Sequence edits to a minibinder against bacterial phytanoyl-CoA dioxygenase

Target, a bacterial phytanoyl-CoA dioxygenase: MFLAQYTVKCGDVGLKFSWHQDSGYIGFPHPPTINLWCALDDMTEENGTLHLLPYSRAGTRELVPHRLDPETNDLTGYFGDDPGDPLVVSAGTVLAFSSTVFHRSGPNRTPAMRRAITIEYTKHPLINPESGEQLLWAIPFLADGKTDNCPFITAGPSASEC

Starting binder: MFDFLLDFLEYLFKKKGVSEVEFIFIDDVEFDPAENLDKFADFFKKAFKSVIDDDDDDEDIDIDVEIEETDDYVTIKISLSESDDDD

The predicted pose of the binder on its target:
């Protein structure tokens, strides 16, 4: 499966994403996919970079049930107290993670926008076990779930927010 | 799979003048970095050559690969330079 997202957090946007696994959005059991998160700008805690939760600290490497958070309108699957590891990196960094790795991000509290590209790959086709059909197209992941005036929303790949 | 990474690296090389990239692998993602290190090196040479578009630029590009491993992370830092080549 190939999914491409151009994710942007506009300056001074107080949006966040709760702890989730990307597999939590797929909707059926599947082998884990590899997700590439590619930094186009320097990433800091202040501008809303990712926080990562390794399997040993999440307590699982498996897909778990996710709950819709009504305030942020996004899915949450980890409810523990671990703050995770902030991904403080320069532009040109690529983070590779399995679709069952928990991650979150806080708001961009700086005046400058920050940009990333997120791509999902599979080594093998993702087959829905009930229909037998392969999942072939992009699945949008909204960067914030809320702001609808983002100028970088693209067709096909999921949209980003600003 | 790696086709996107080529495009991404070309953009970084062309637009931002980046000569080094860092790959961070959290946990045991389905991609073993050590098993694929040679493929990464070849992959980055191809991306860099496509940006500089120079037919006689072959072994003058040095690739420096550094690997750092912790319990939860593997980091591969790849630096490209146009040094004299030989080390």
């Amino acid at each position: 499966m190939f999914l491409a997202q151009y994710t942007v957090k506009c300056g001074d946007v107080g949006l966040k994403f709760s702890w989730h696994q990307d597999s939590g959005y797929i909707g059926f059991p599947h082998p884990p996919t590899i997700n590439l998160w590619c930094a186009l700008d320097d990433m800091t805690e202040e501008n809303g970079t990712l926080h990562l939760l390794p399997y040993s600290r999440a307590g699982t490497r498996e897909l778990v049930p996710h709950r819709l958070d009504p305030e942020t309108n996004d899915l949450t699957g980890y409810f523990g107290d671990d703050p995770g590891d902030p991904l403080v990196v320069s532009a040109g960094t690529v983070l590779a993670f399995s679709s069952t790795v928990f991650h979150r991000s806080g708001p961009n509290r700086t005046p400058a926008m920050r940009r990333a590209i997120t791509i999902e790959y599979t080594k093998h086709p993702l087959i829905n076990p009930e229909s037998g059909e392969q999942l072939l197209w992009a699945i949008p992941f909204l960067a914030d779930g809320k702001t609808d005036n983002c100028p970088f929303i693209t067709a096909g790949p999921s949209a980003s927010e600003c | 799979m790696f086709d996107f990474l080529l495009d991404f690296l070309e953009y970084l090389f062309k637009k931002k003048g980046v000569s080094e990239v860092e790959f961070i692998f959290i946990d045991d993602v389905e991609f073993d970095p050590a098993e694929n290190l040679d493929k990464f090196a070849d992959f980055f040479k191809k991306a860099f050559k496509s940006v500089i578009d120079d037919d006689d630029d072959d072994e003058d590009i040095d690739i420096d690969v550094e690997i750092e491993e912790t319990d939860d992370y593997v980091t591969i830092k790849i630096s490209l330079s146009e040094s004299d080549d030989d080390d």

All structures and binding outcomes described here are computed predictions, not measurements.

(1) Ile24Pro/Ile26Leu/Asp72Thr is made on the starting binder, the first parent. On the binder's first strand, Ile24 hydrogen-bonds backbone to backbone with target Val94 and Ala96, while Ile26 rests against target Leu52, Pro54, Phe97 and Val101. Loop residue Asp72 hydrogen-bonds to target Ser56. Predicted affinity decreases sharply, and no reliable pose emerges. Proline lacks a backbone NH, so it probably disrupts the strand pairing.

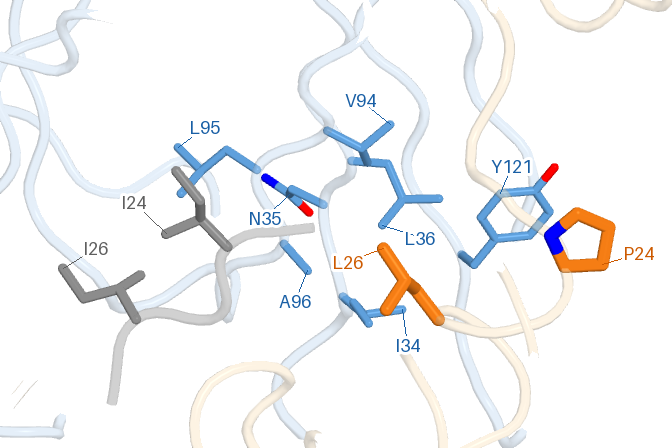
Ile24Pro and Ile26Leu overlaid on the parent's pose near target Val94, Leu95 and Ala96, with old side chains gray, new ones orange and target residues blue. Throughout, dashed lines are the polar contacts of just the one model drawn; some don't hold up in repeat predictions, and the text doesn't count them.

(2) Lys16Asn/Phe23Pro replaces a first-helix lysine that forms a salt bridge with target Asp41, near the like-charged Arg115, and a strand phenylalanine lying against target Val94. The variant is a much poorer predicted binder and cannot be placed with confidence. Asparagine gives up the charge pair and proline may distort the strand; either could be responsible.

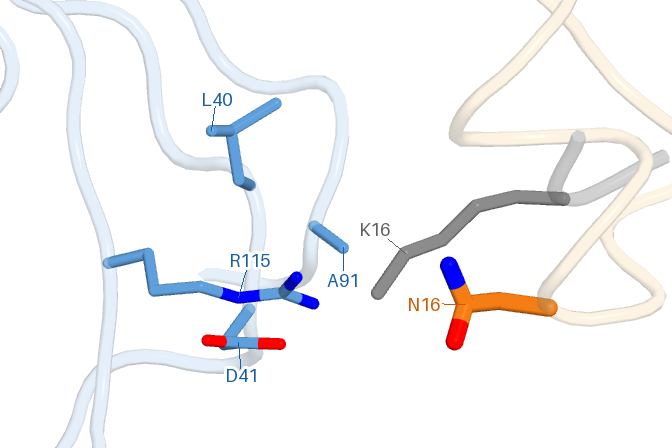
Lys16Asn overlaid on the parent's pose beside target Leu40, Asp41 and Arg115.

(3) Glu22Leu/Phe23Met/Phe25Arg alters the first strand, where Glu22 pairs with the backbone of target Val94, Phe23 touches the same valine and Phe25 covers target Ala96. Predicted binding is greatly reduced, with no dependable pose. Losing both aromatic rings and bringing a charge to a nonpolar patch are plausible causes.

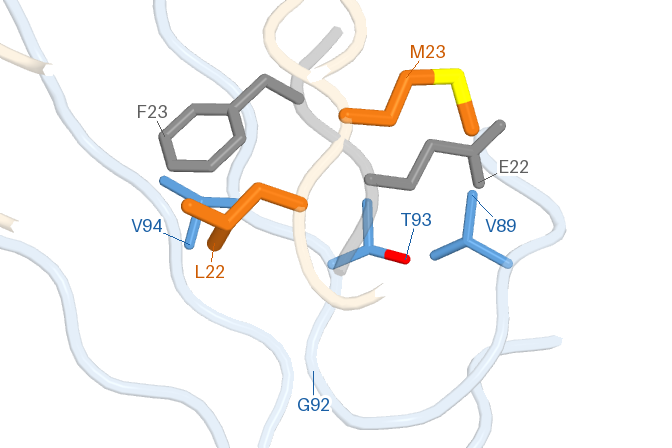
Glu22Leu and Phe23Met near target Val89, Thr93 and Val94.

(4) Phe8Leu/Phe23Tyr/Ile26Leu revisits strand residues Phe23 and Ile26 and changes helical Phe8, which spans target Cys38, Ala39, Leu40 and Val94. The modelled interface deteriorates markedly. Tyr23 still meets target Val94, but Leu8 retains only Cys38, and Leu26 loses Leu52 and Pro54. Leucine may be too small to fill the space that Phe8 occupies, although its effect is not isolated.

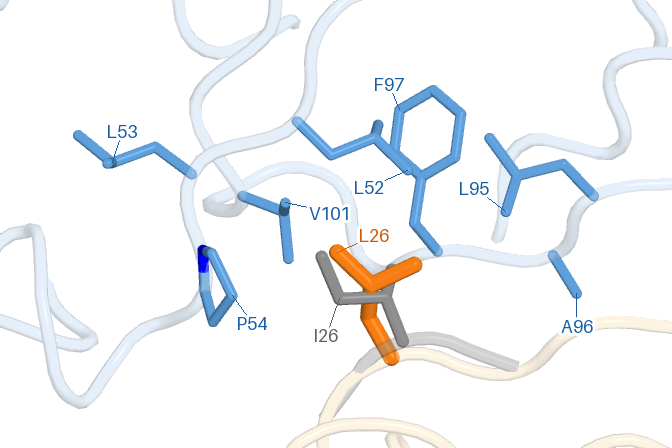
Ile26Leu among target Leu52, Pro54, Phe97 and Val101.

(5) Asp27Phe/Val29Trp/Asp72Trp puts aromatic rings into the binder's loops. In the parent, Asp27 contacts target Pro54 and hydrogen-bonds to the Tyr55 backbone, Val29 touches target Phe97, and Asp72 bonds to target Ser56. This combination is expected to reduce affinity substantially. Phe27 finds no stable partner, Trp29 shifts to target Ile34 and Ser98, and Trp72 lies on target Leu52 and Pro54. Binder Ile26 and Tyr73 both lose Pro54, suggesting that the added bulk displaces existing packing.

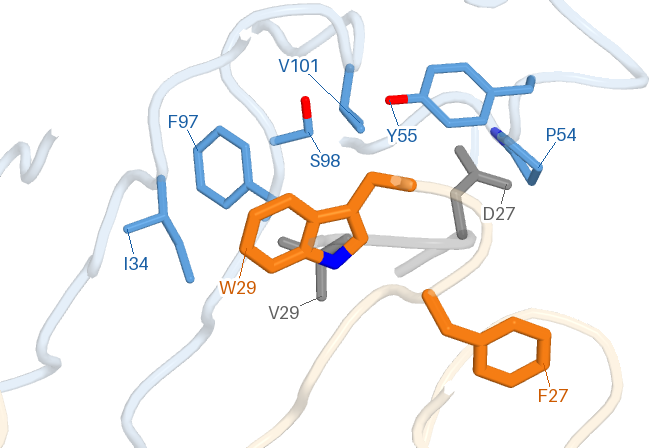
Asp27Phe and Val29Trp near target Ile34, Pro54, Tyr55 and Ser98.

(6) Ile26Val/Val29Ala/Glu30Gly shortens the strand's Ile26, the loop valine on target Phe97, and a glutamate that only grazes target Pro32 and Lys123. Predicted binding is essentially unchanged, and the parent is retained. Val26 keeps target Phe97, Val101 and the backbone bond to Ala96, trading Leu52 and Pro54 for Leu95. Ala29 and Gly30 make only faint contact. Valine, β-branched like isoleucine, appears to suit this strand position.

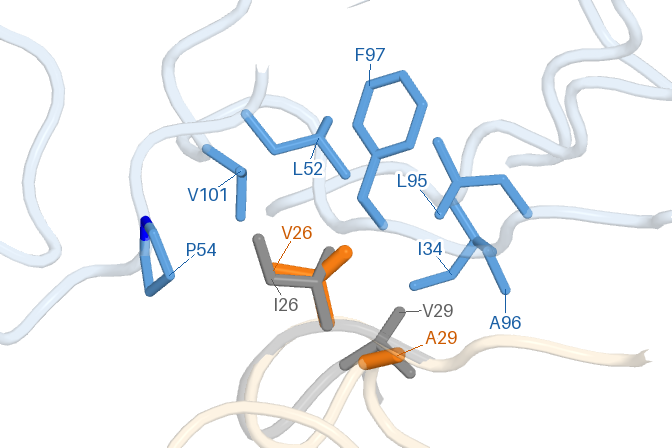
Ile26Val and Val29Ala near target Leu95, Ala96, Phe97 and Val101.

(7) Leu5Ile/Leu12Met changes the first helix, where Leu5 contacts target Leu36 and Val94, and Leu12 contacts target Gly92. Predicted affinity increases, and this variant becomes the parent. Ile5 keeps only Leu36, whereas Met12 reaches target Leu40 and Ala91 as well as Gly92. The longer, flexible methionine probably fits this nonpolar surface better, though the two edits are not tested apart.

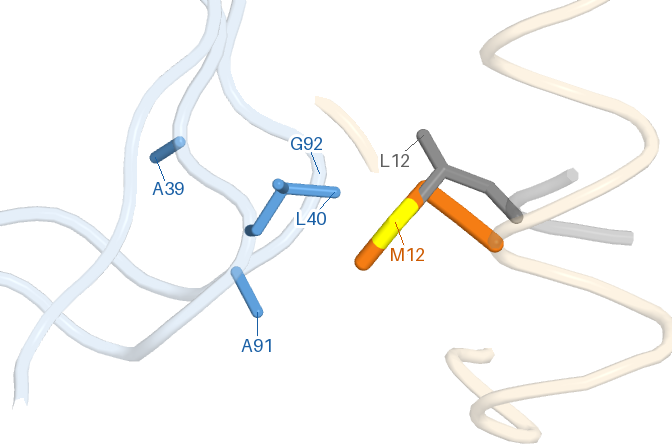
Leu12Met beside target Leu40, Ala91 and Gly92.

(8) Phe8Ser/Ile24Ala/Val29Leu involves the helix, strand and following loop. Phe8 covers target Cys38, Leu40, Gly92 and Val94, Ile24 lies on target Thr93 and Leu95, and Val29 touches target Ile34 and Phe97. Predicted affinity decreases steeply, and no trustworthy pose is found. Serine and alanine likely leave too little hydrophobic surface at the centre of the interface.

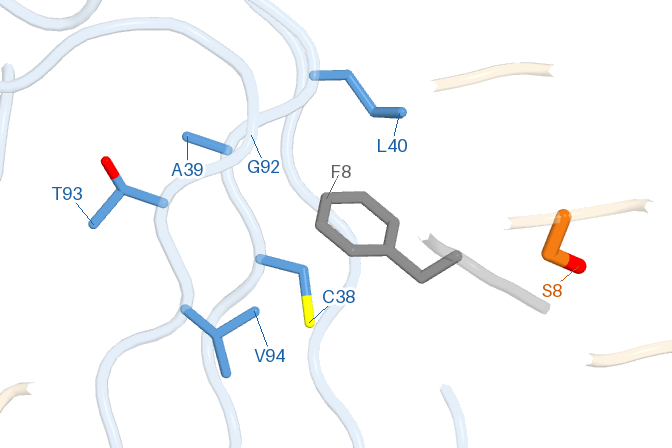
Phe8Ser overlaid on the parent's pose near target Cys38, Leu40, Gly92 and Val94.

(9) Met12Glu/Val21Ala/Asp28Glu replaces the helical methionine on target Leu40, Ala91 and Gly92, a strand valine also touching Gly92, and a loop aspartate paired with target Arg61. The result is a poorer predicted binder. Glu28 preserves the salt bridge, but Glu12 touches only Gly92, Ala21 makes no lasting contact, and binder Lys16 loses target Asp41. A carboxylate at position 12 probably suits this nonpolar patch poorly.

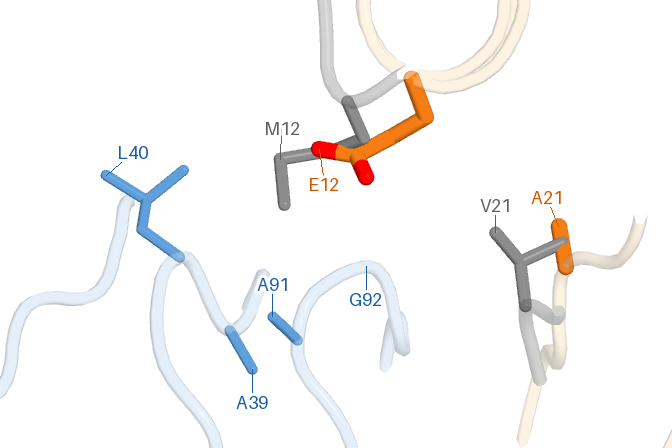
Met12Glu and Val21Ala near target Leu40, Ala91 and Gly92.

(10) Glu22Gln/Ile26Val/Phe31Leu acts on strand residues Glu22, which pairs with target Val94 through its backbone, and Ile26, on the target patch around Phe97. Loop residue Phe31 has no consistent contact. The modelled interface improves, and all three edits are carried forward. Gln22 adds packing and a hydrogen bond with target Thr93, Val26 sits as in variant 6, and Leu31 brushes target Ile34, Leu36 and Ala96. Since Ile26Val also appeared in that neutral variant, the glutamine's new bond is a plausible source of the gain.

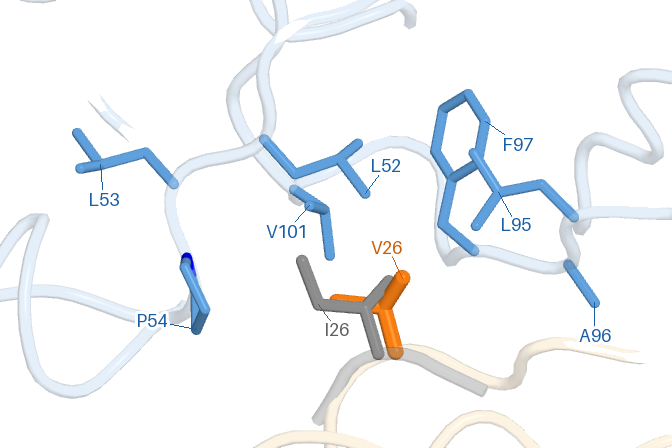
Ile26Val among target Leu95, Ala96, Phe97 and Val101.

(11) Asp27Lys/Asp28Gly/Ile52Val removes the loop aspartates that contact target Pro54 and Tyr55 (Asp27) and Arg61 (Asp28). Ile52, in the second helix, has no steady contact with the target. These edits are expected to enhance affinity, giving a new parent. Lys27 and Gly28 only skim the target, Val52 still makes no contact, and binder Met1 gains target Ile34. The contacts do not readily explain the result, but the Arg61 salt bridge appears dispensable.

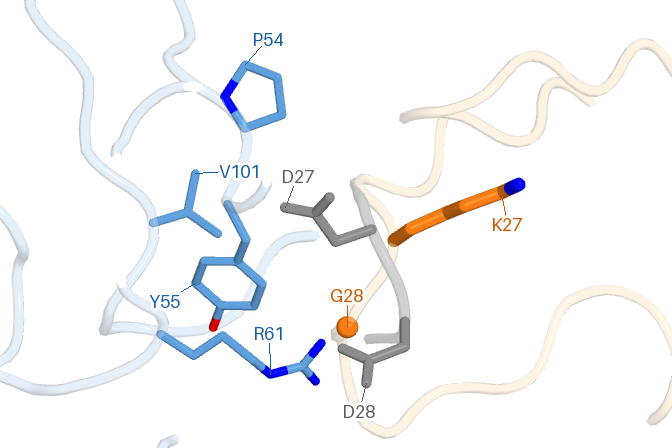
Asp27Lys and Asp28Gly near target Pro54, Tyr55 and Arg61.

(12) Phe2Leu/Glu20Ser/Val29Ala changes helical Phe2, which has no stable target contact, and loop residues Glu20, grazing target Ala91, and Val29, now against target Ile34, Ala96 and Phe97. Predicted binding is reduced. Leu2 and Ser20 engage no more than their predecessors, Ala29 keeps Phe97 but exchanges Ile34 and Ala96 for Ser98, and binder Met1 loses Ile34. Because Val29Ala was tolerated in variant 6, any cost from it would seem to depend on the surrounding residues.

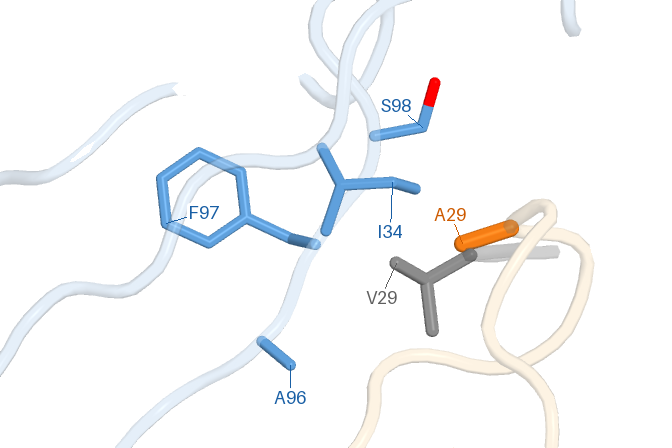
Val29Ala near target Ile34, Ala96, Phe97 and Ser98.

(13) Val21Ala/Val29Pro/Glu30Lys alters strand residue Val21, in slight contact with target Gly92, and loop residues Val29 and Glu30, which both touch target Ile34. A large decrease in predicted affinity follows. Pro29 moves to target Tyr55 and Arg61, Lys30 moves to target Pro32, and binder Met1 also leaves Ile34. Proline may redirect the loop away from that nonpolar surface.

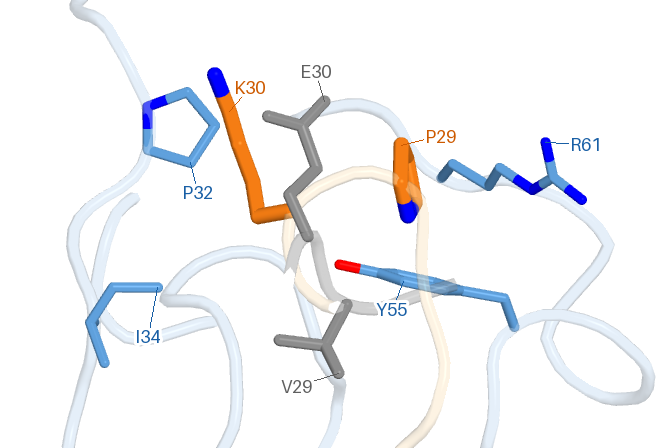
Val29Pro and Glu30Lys near target Pro32, Ile34, Tyr55 and Arg61, with the parent overlaid on the variant's pose.

(14) Phe23Leu/Phe25Leu/Asp72Ser replaces the strand's rings on target Val94 and Ala96, along with the loop aspartate bonded to target Ser56. The modelled interface deteriorates. Leu23 holds Val94, but Leu25 scarcely reaches Ala96, and Ser72 keeps target Pro54 without the hydrogen bond. The first helix also loses target Ala39 and Ile117, so the smaller strand residues may subtly alter how it sits.

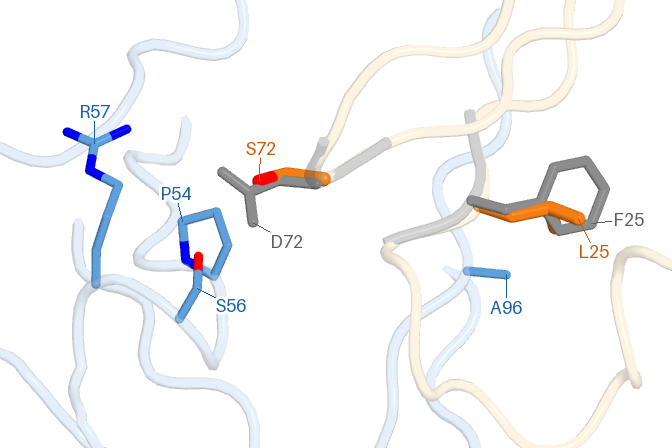
Phe25Leu and Asp72Ser near target Pro54, Ser56 and Ala96.

(15) Asp7Ser/Gln22Leu/Phe23Ser changes a helical aspartate with no regular target contact, the glutamine bonded to target Thr93, and the ring on target Val94. This variant is a far poorer predicted binder. Ser7 stays uninvolved, Leu22 keeps its packing and backbone pairing but loses the Thr93 hydrogen bond, and Ser23 hardly meets Val94. Backbone pairing seems insufficient without suitable side chains around it.

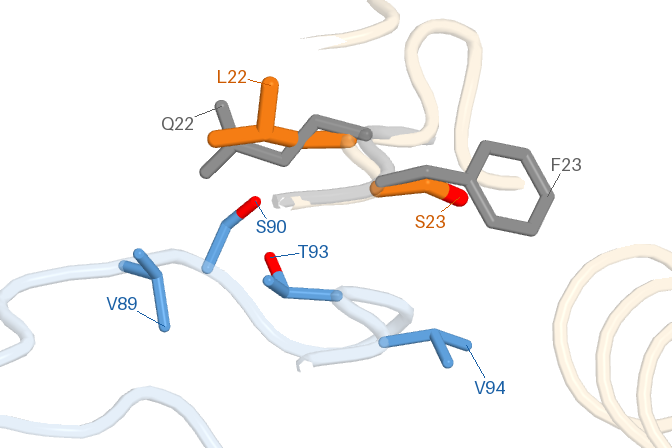
Gln22Leu and Phe23Ser near target Val89, Thr93 and Val94.

(16) Asp7Phe/Phe8Ala/Ile24Gly again changes Asp7, together with Phe8, which covers target Cys38 to Leu40, Gly92, Val94 and Phe152, and Ile24, on target Thr93 and Leu95. Predicted binding is strongly reduced. Phe7 finds no partner, Ala8 merely grazes Cys38, and Gly24 retains only the backbone bonds. As in variant 8, lost hydrophobic packing is the likely cause, and a ring one position along the helix does not restore it.

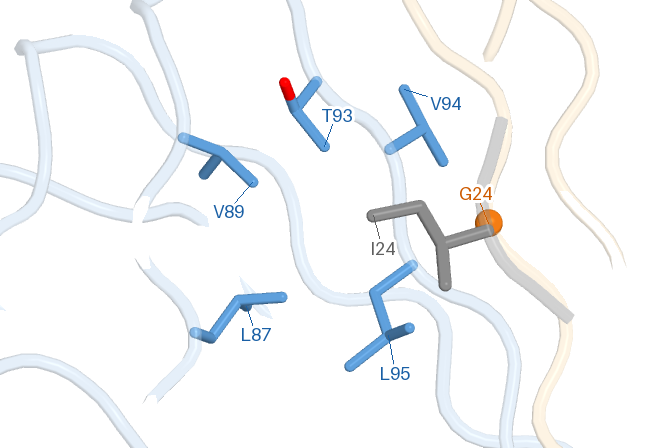
Ile24Gly near target Leu87, Thr93 and Leu95.

The best design is variant 11, which carries Leu5Ile/Leu12Met/Glu22Gln/Ile26Val/Asp27Lys/Asp28Gly/Phe31Leu/Ile52Val. It is a much better predicted binder than the starting sequence, with a confidently modelled interface.

Final binder: MFDFILDFLEYMFKKKGVSEVQFIFVKGVELDPAENLDKFADFFKKAFKSVVDDDDDDEDIDIDVEIEETDDYVTIKISLSESDDDD

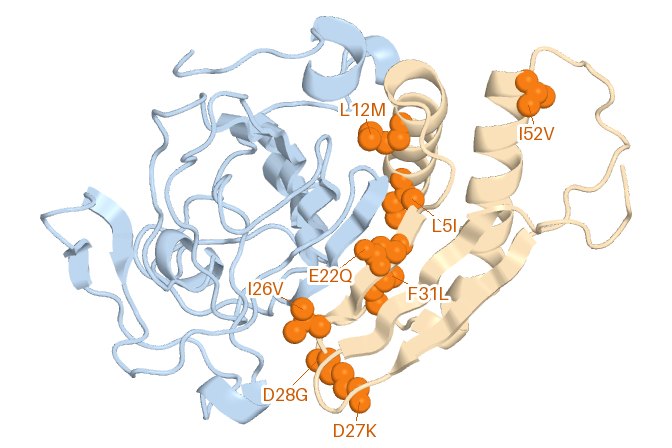
The final complex, with the target pale blue, the binder pale orange and side chains that differ from the start as orange spheres.

The predictions favor a binder that pairs a strand with target Val94 and Ala96 and lays a hydrophobic helix alongside it, although grouped edits leave individual contributions uncertain. On the helix, they favor a large aromatic at position 8, over target Cys38 to Leu40 and Val94, and a long nonpolar residue at 12, reaching target Leu40 and Ala91. Binder Phe4, on target Ile117 and Ile119, and Lys16, paired with target Asp41, persist in the best design.

On the strand, the favored pattern is a neutral hydrogen-bonding side chain at 22 for target Thr93, phenylalanines at 23 and 25, and β-branched hydrophobic residues at 24 and 26. In the loops, the best design keeps Val29 on target Ile34 and Phe97, and Asp72 and Tyr73 bonded to target Ser56 and Asp85, respectively, while the acids at 27 and 28 appear unnecessary. The predictions argue against proline in the strand or at 29, smaller residues at 8, 23 or 24, charges at 12 or 25, and crowding the loops with large aromatic rings.